Client: The target is the tail completion protein, with this sequence: MTYTDPVQVLRDAITRATGVKTVRVLQEGSLPDTWPLPLVHVYGVQSQDLDYERISSIAIDVYAKTPTGSGGVGAEALADQVADALAARPVVGASGWVDSVDVSSRLVVRDVYGVVEVVGLNVDATHRPTD

The starting binder is: SEIEEEIDKLAKILSKHYKVSEEKIRNLFYKVADIAKKRGMTLREFMRELRKMSQREIIEKFGVSKKDAEILMSGARIAPLVLN

Co-folded model of the target and the binder:
Amino acid sequence: MTYTDPVQVLRDAITRATGVKTVRVLQEGSLPDTWPLPLVHVYGVQSQDLDYERISSIAIDVYAKTPTGSGGVGAEALADQVADALAARPVVGASGWVDSVDVSSRLVVRDVYGVVEVVGLNVDATHRPTD
Amino acid sequence: SEIEEEIDKLAKILSKHYKVSEEKIRNLFYKVADIAKKRGMTLREFMRELRKMSQREIIEKFGVSKKDAEILMSGARIAPLVLN
Repeated sequence: MTYTDPVQVLRDAITRATGVKTVRVLQEGSLPDTWPLPLVHVYGVQSQDLDYERISSIAIDVYAKTPTGSGGVGAEALADQVADALAARPVVGASGWVDSVDVSSRLVVRDVYGVVEVVGLNVDATHRPTD
Repeated sequence: SEIEEEIDKLAKILSKHYKVSEEKIRNLFYKVADIAKKRGMTLREFMRELRKMSQREIIEKFGVSKKDAEILMSGARIAPLVLN
């Protein structure tokens, strides 16, 4: 029994919908000069196997510069775009598909050093074996 | 001192966000920092492990309220921006 990698599927779908870089592993470094913002971090938290499907808990952290003036896109707006992209049934990526994604919580931290916002989404991805 | 500076940075941001005193948030993160130290981990490394935990796991493992677990989760999510 082989399960599609739901983190990779979500990363594909997010990048396709938003054009924003996704990563599975954050590069540690000095801020804000070393981080290419906006950036979306997608990573697995845990999973639960049922009879014919897996429910994978995935965290999605959206990092963006605090909007200033016209034309800036903040982390909340980007997180809304992410959630919209993941509302499809199924969510399709280059590496496969996930039957559905449900957002279970949303955390917003504004004004990190007056320059960065972070929105954390916790989602549950329901997916089935591919064989 | 380095840990104190890191916790002060987190507390300042999270206090403003959650409208909870900086002191209460510092005390919460000192508990986490003590656990990290006992495991031979930096605060940043331990925060990375927290990002992989559910709210329920955090409540159970650290014996904290639902709200304090949420504060810890938010701290873990901004840690890459705040901690060195």

Consultant: All structures and effects on binding here are computed predictions, not measurements.

Client: What does Glu57Trp + Leu81Tyr + Val82Ala do to the binder?

Consultant: Glu57 grazes target Gln46, Leu81 nestles among target Trp35, Tyr63, Val112 and Val116, and Val82 meets target Tyr113. Predicted affinity is lower, and the binder cannot be placed reliably. Tyrosine may crowd the hydrophobic pocket, but any of the mutations could be responsible.

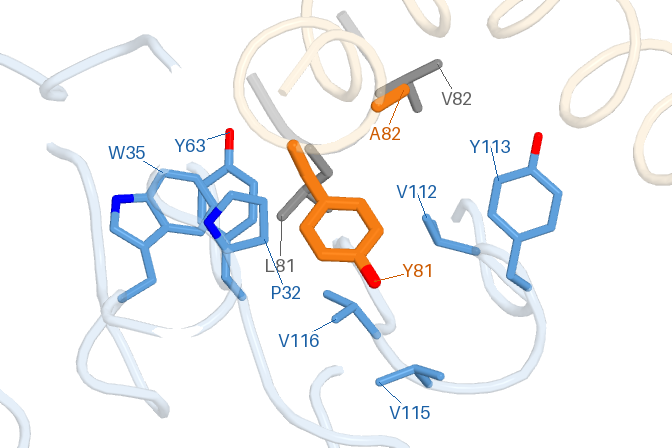
Leu81Tyr and Val82Ala near target Trp35, Tyr63 and Tyr113, with old side chains gray, new ones orange and target residues blue. Here and below, any dashes link polar atoms that lie close in one sampled model; the text follows the consensus of the predictions, so the two can differ.

Client: And Arg44Lys, where the arginine forms a salt bridge with target Glu28?

Consultant: It is predicted to be harmless. Lysine keeps the positive charge and the bridge, but brings no advantage, so the parent sequence stays.

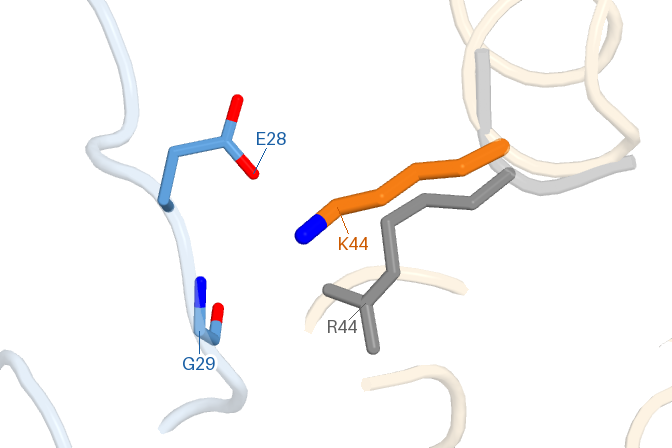
Arg44Lys near target Glu28 and Gly29.

Client: What about Leu81Ile, in the pocket by target Trp35 and Tyr63?

Consultant: Predicted affinity is about level, and it is not adopted. Isoleucine keeps target Trp35, Tyr63 and Val116, trading Val112 for Pro32 and Tyr113. The pocket seems to accept a similar hydrophobic shape.

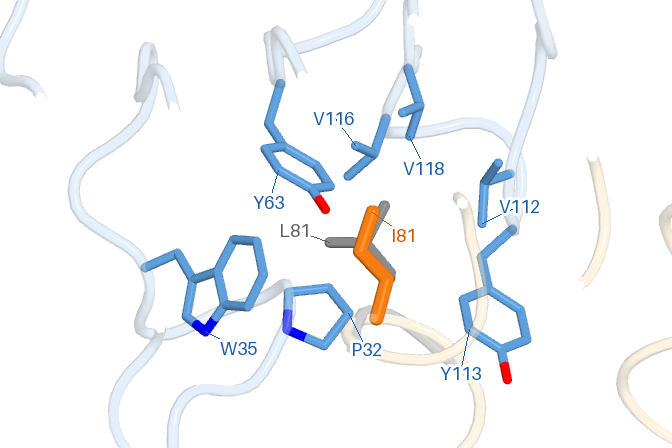
Leu81Ile among target Pro32, Trp35, Tyr63 and Val116.

Client: How does His17Arg + Met53Ile + Leu81Gln fare?

Consultant: His17 touches target Val109 and hydrogen-bonds to the Val108 backbone, Met53 has no lasting partner, and Leu81 fills its pocket. The variant comes out behind in the prediction, with no dependable placement. Burying polar glutamine could be costly, though that mutation is not isolated.

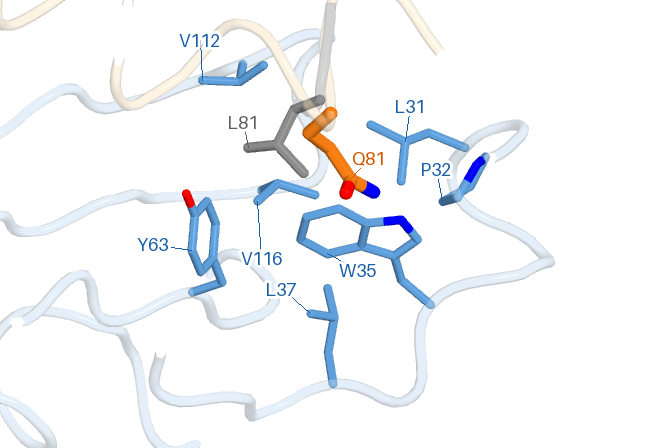
Leu81Gln laid onto the parent's pose, near target Trp35 and Tyr63.

Client: And Tyr18Trp + Glu70Thr + Leu81Met?

Consultant: Tyr18 brushes target Leu107, Glu70 rests against it, and Leu81 occupies the pocket. The modelled interface holds steady, so the parent sequence stays. Trp18 and Thr70 make little or no contact, while Met81 keeps leucine's partners and adds target Pro32, as might suit a flexible, greasy side chain.

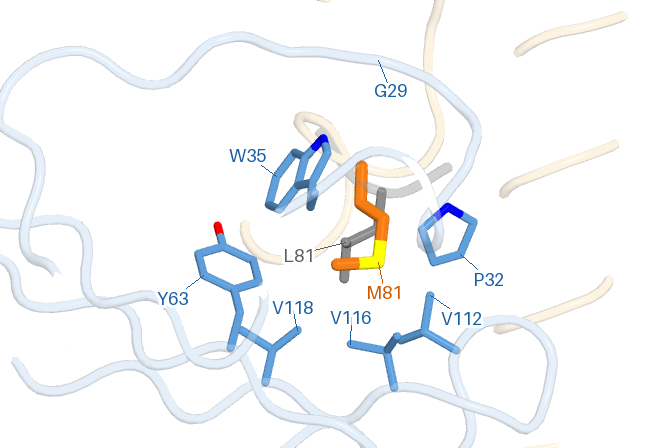
Leu81Met among target Pro32, Trp35, Tyr63 and Val112.

Client: What happens with His17Asn + Arg44Leu + Arg48Tyr?

Consultant: His17 bonds to the target's Val108 backbone, Arg44 pairs with target Glu28, and Arg48 skims that glutamate. Predicted affinity is much higher, and this becomes the parent sequence. Asn17 keeps target Val109 and bonds to the Arg110 backbone instead, while binder Arg51 gains a hydrogen bond to target His41. Leu44 and Tyr48 find no regular partner, so the Glu28 bridge looks dispensable. No single mutation can take the credit.

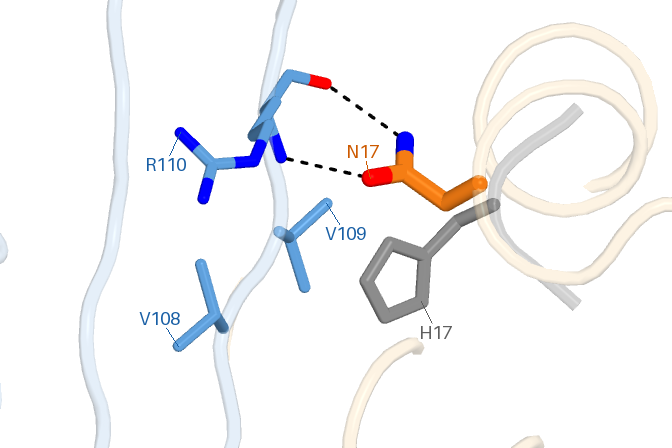
His17Asn beside target Val108, Val109 and Arg110.

Client: How about Asn17Ser + Ser74Glu + Leu81Tyr?

Consultant: Asn17 holds that backbone bond, Ser74 lies lightly against target Leu107 and Val109, and Leu81 meets target Trp35 and Tyr63. The variant is predicted to impair binding severely, and no trustworthy complex emerges. Tyr81 is again a suspect, as is a charge beside hydrophobic residues.

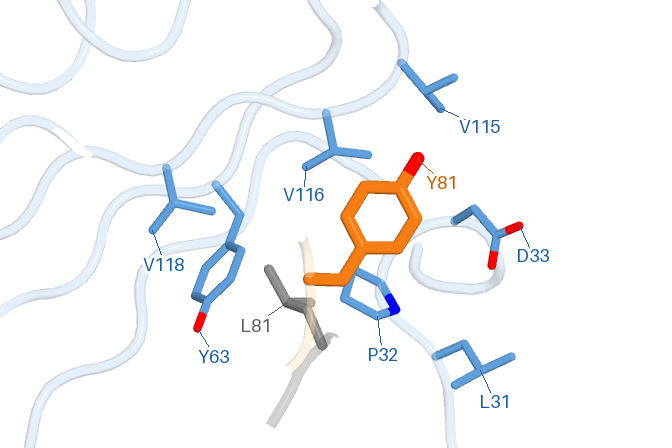
Leu81Tyr near target Leu31, Pro32 and Tyr63.

Client: And Ile13Gln + Lys52Trp + Asn84His?

Consultant: Ile13 leans on target Val112, Lys52 grazes target Val45, and Asn84 brushes target Gly29 and Ser30. The modelled interface deteriorates. Gln13 adds bonds to the target backbone at Asp111 and Tyr113, Trp52 spreads across target Val45, Ser57, Ile58, Ala59 and Asn122, and His84 makes only faint contact. However, binder Asn17 loses target Val109 and binder Arg51 loses target His41, so the new contacts may come at the expense of the existing fit.

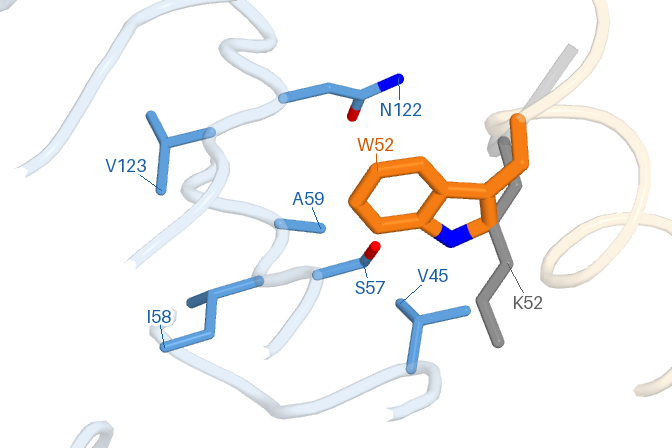
Lys52Trp near target Val45, Ala59 and Asn122, with the old binder laid onto the new pose.

Client: What of Ile78Val + Leu81Lys + Val82Tyr?

Consultant: Ile78 covers target Val109 and Val118, Leu81 meets target Trp35 and Tyr63, and Val82 touches target Tyr113, with a backbone hydrogen bond too. Predicted affinity is far lower, and the binder's position is uncertain. A charge in the hydrophobic pocket is a plausible cause, though all these mutations disturb the same patch.

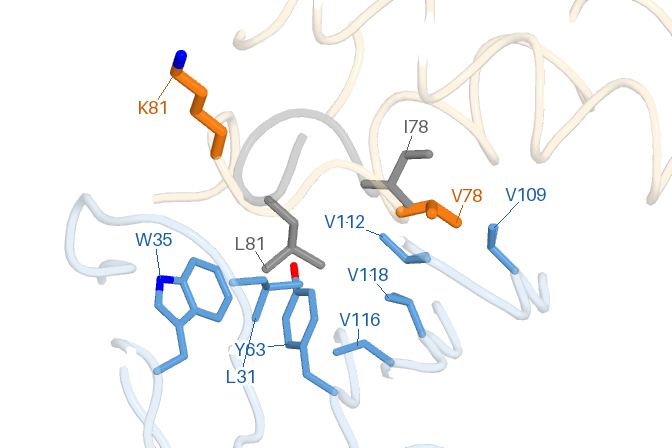
Leu81Lys and Ile78Val laid onto the parent's pose, near target Trp35, Tyr63 and Val109.

Client: What does Ser74Trp do, given serine's light contact with target Leu107 and Val109?

Consultant: It is predicted to be harmful. Tryptophan reaches target Arg106, Leu107 and Gly120, but binder Glu70 and Met73 leave Leu107, and binder Ile13 leaves target Val112. The ring probably displaces its neighbors.

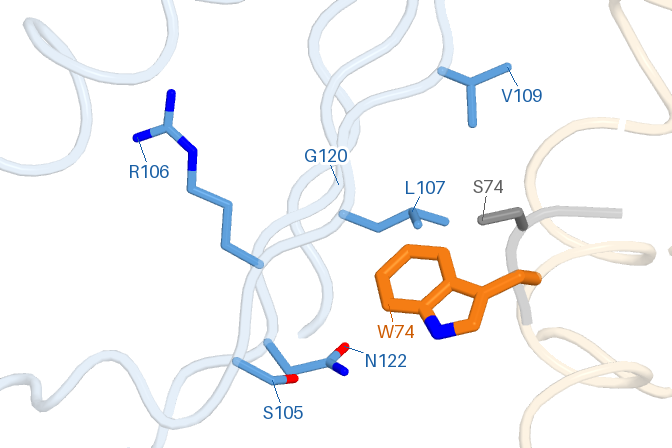
Ser74Trp beside target Arg106, Leu107 and Gly120.

Client: And Asn84His alone, where the binder's tip brushes target Gly29 and Ser30?

Consultant: It comes out even in the prediction and is not kept. Histidine finds no lasting partner. That suggests the earlier loss with this mutation owed more to Ile13Gln or Lys52Trp.

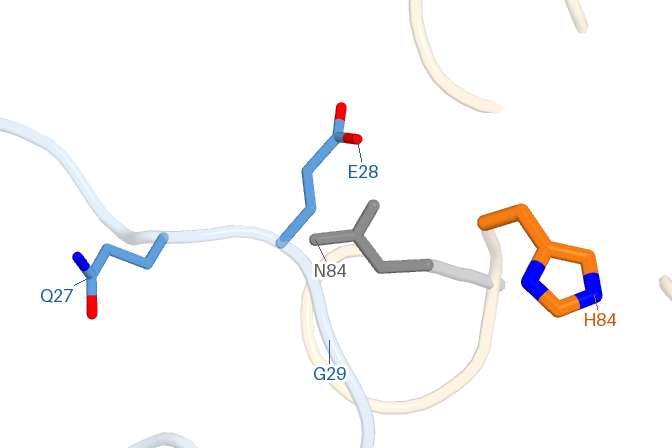
Asn84His near target Gln27, Glu28 and Gly29.

Client: How does Arg51Ser + Pro80His + Asn84Leu do?

Consultant: Arg51 lies against target Tyr43, hydrogen-bonds to it and His41, and forms a salt bridge with target Asp61. Pro80 touches target Leu26, and Asn84 has only glancing contacts. Predicted affinity is lower. His80 keeps Leu26, Leu84 is unengaged, and Ser51 hardly reaches Tyr43. Leaving that ring uncovered may matter, though losing proline could too.

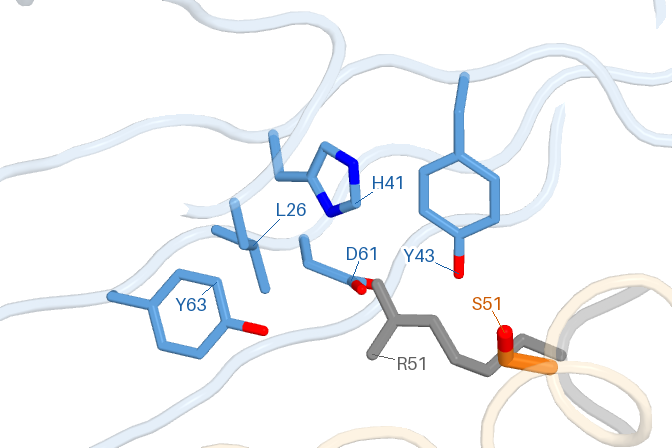
Arg51Ser near target His41, Tyr43 and Asp61.

Client: And Arg51Met, replacing the same partner of target His41, Tyr43 and Asp61?

Consultant: The modelled interface improves, making this the parent sequence. Methionine gives up the polar bonds but stays against Tyr43, while binder Arg77 shifts from target Gly120 to Leu107. Covering the ring, which serine scarcely does, seems to matter more than charge.

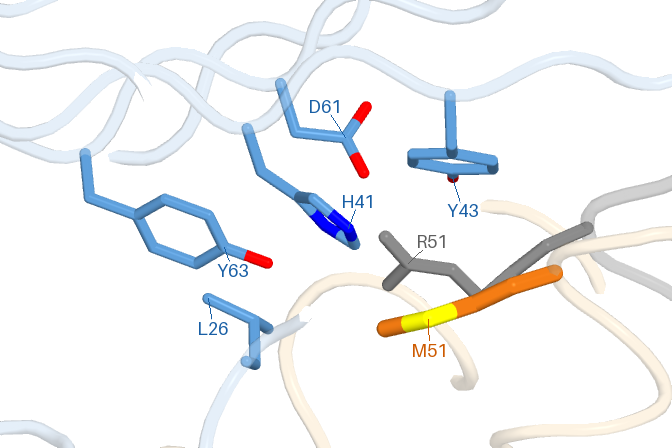
Arg51Met near target Leu26, Tyr43 and Asp61.

Client: What about Arg77Gln?

Consultant: Arg77 forms a salt bridge with target Asp61, touches target Leu107, hydrogen-bonds to target Asn122 and makes a backbone bond with target Tyr63. The mutation is predicted to be very harmful, leaving no credible docking. Shorter, neutral glutamine presumably cannot sustain that network.

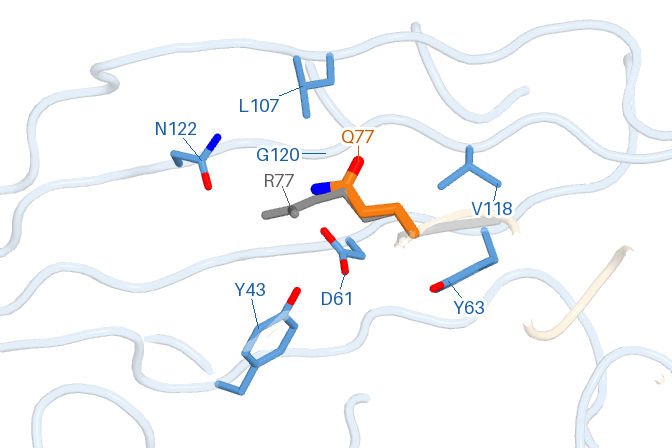
Arg77Gln laid onto the parent's pose, near target Asp61, Tyr63 and Asn122.

Client: And Arg77Pro, at that same link to target Asp61?

Consultant: It comes out far behind in the prediction, again without a reliable placement. Proline may distort the helix, but the glutamine result suggests that losing arginine's charge and reach is enough.

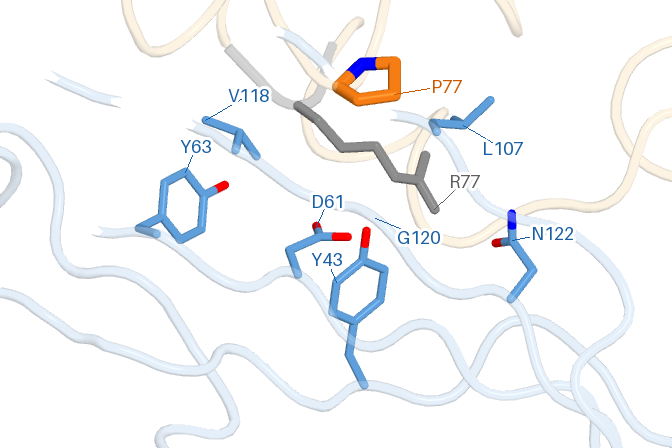
Arg77Pro laid onto the parent's pose, near target Asp61, Tyr63 and Asn122.

Client: What does Lys52Tyr do, where lysine just grazes target Val45?

Consultant: It is predicted to be helpful and joins the parent sequence. Tyrosine settles against target Tyr43, although binder Arg77 loses target Leu107 and binder Asn84 loses target Gly29. Ring-to-ring contact probably pays here, whereas the larger tryptophan lay elsewhere on the target.

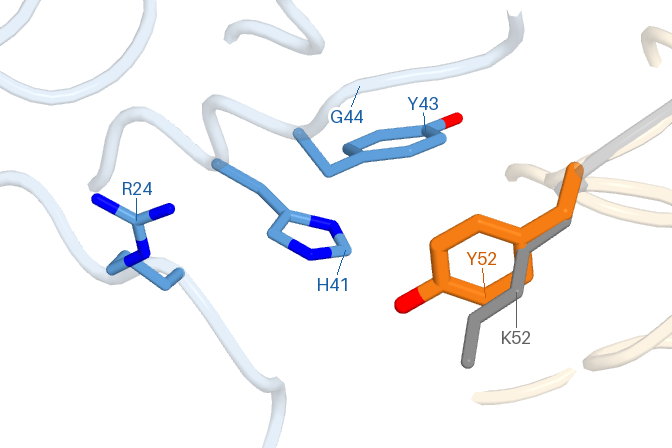
Lys52Tyr near target His41, Tyr43 and Gly44.

Client: And Leu50Ile + Glu57Arg + Leu81Ile?

Consultant: Leu50 has no regular partner, Glu57 skims target Gln46, and Leu81 meets target Trp35, Tyr63 and Val112. Predicted affinity is higher, and all are carried forward. Ile81 trades Trp35 for target Leu31 and Val116, and binder Met51 gains a backbone bond with target Tyr43. Ile50 and Arg57 make no persistent contact. Since Leu81Ile alone was neutral in an earlier parent, the contacts do not settle the cause.

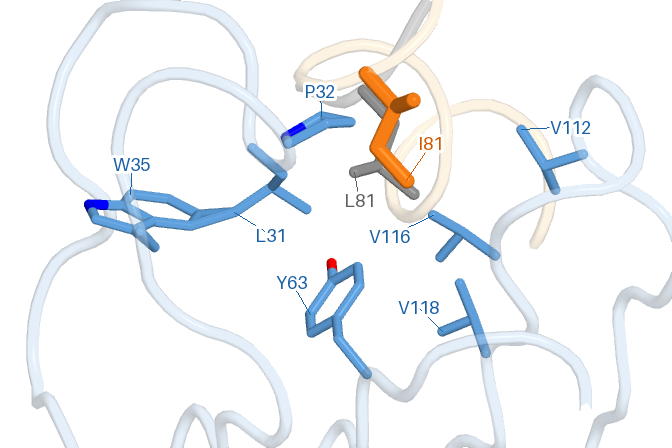
Leu81Ile among target Leu31, Tyr63, Val112 and Val116.

Client: How about Ile78Leu, where isoleucine rests on target Val109?

Consultant: The modelled interface deteriorates sharply. Leucine keeps Val109 and adds target Leu107, and binder Tyr52 gains target His41. But binder Asn17 loses target Val109 and Arg110, and binder Met51 loses its backbone bond. The different branching may shift how the whole binder sits.

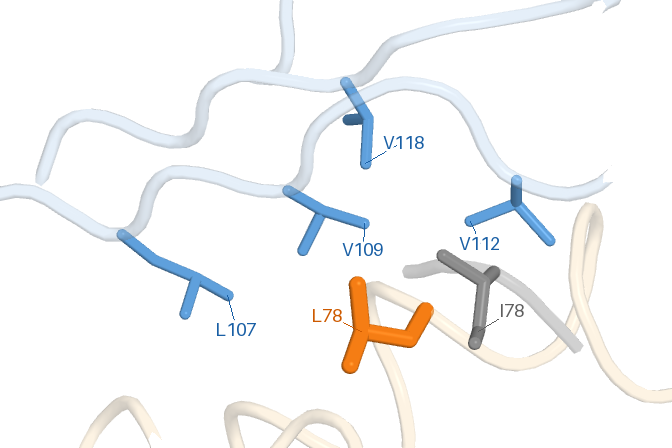
Ile78Leu near target Leu107, Val109 and Val118.

Client: And Glu6Gln, at a position with no consistent target partner?

Consultant: Predicted affinity is essentially unchanged, so it is not kept. Glutamine is equally unengaged, which probably explains why the charge matters little.

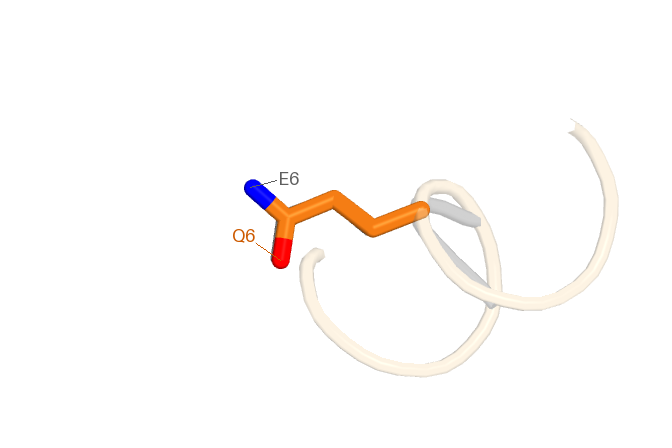
Glu6Gln, with no target residue close enough to draw.

Client: Which design is best overall?

Consultant: The one carrying His17Asn + Arg44Leu + Arg48Tyr + Leu50Ile + Arg51Met + Lys52Tyr + Glu57Arg + Leu81Ile. Its predicted affinity is much higher than the starting binder's, and its interface is modelled with confidence. Its sequence is: SEIEEEIDKLAKILSKNYKVSEEKIRNLFYKVADIAKKRGMTLLEFMYEIMYMSQRRIIEKFGVSKKDAEILMSGARIAPIVLN

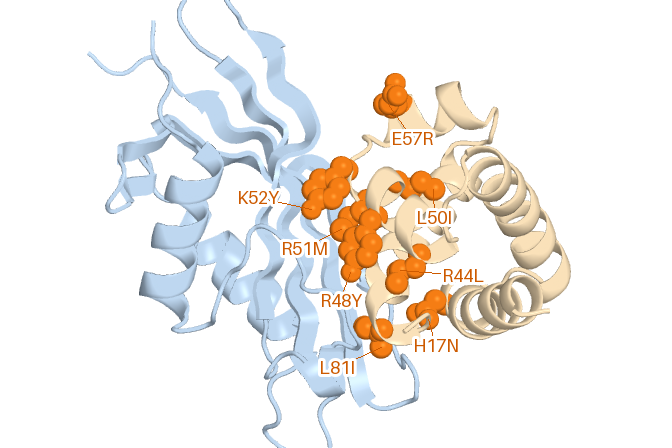
The whole final complex, target pale blue and binder pale orange, with side chains that differ from the start as orange spheres.

Client: What does this target want from a binder?

Consultant: The predictions favor arginine at binder position 77, paired with target Asp61, and isoleucine at 78 against target Val109. At 81 they favor isoleucine, leucine or methionine for the pocket around target Tyr63, and at 51 and 52, methionine and tyrosine covering target Tyr43. Binder Ile13, Lys16 and Asn17 hold the target stretch from Val109 to Tyr113 through hydrophobic contact, a salt bridge and a backbone hydrogen bond, while binder Pro80 and Val82 meet target Leu26 and Tyr113.

They disfavor replacing Arg77, leucine at 78 and tryptophan at 74. Tyrosine, glutamine and lysine at 81 also look risky, though each appears only alongside other mutations. Extra contacts tend not to help in these models when they displace the ones already holding the interface.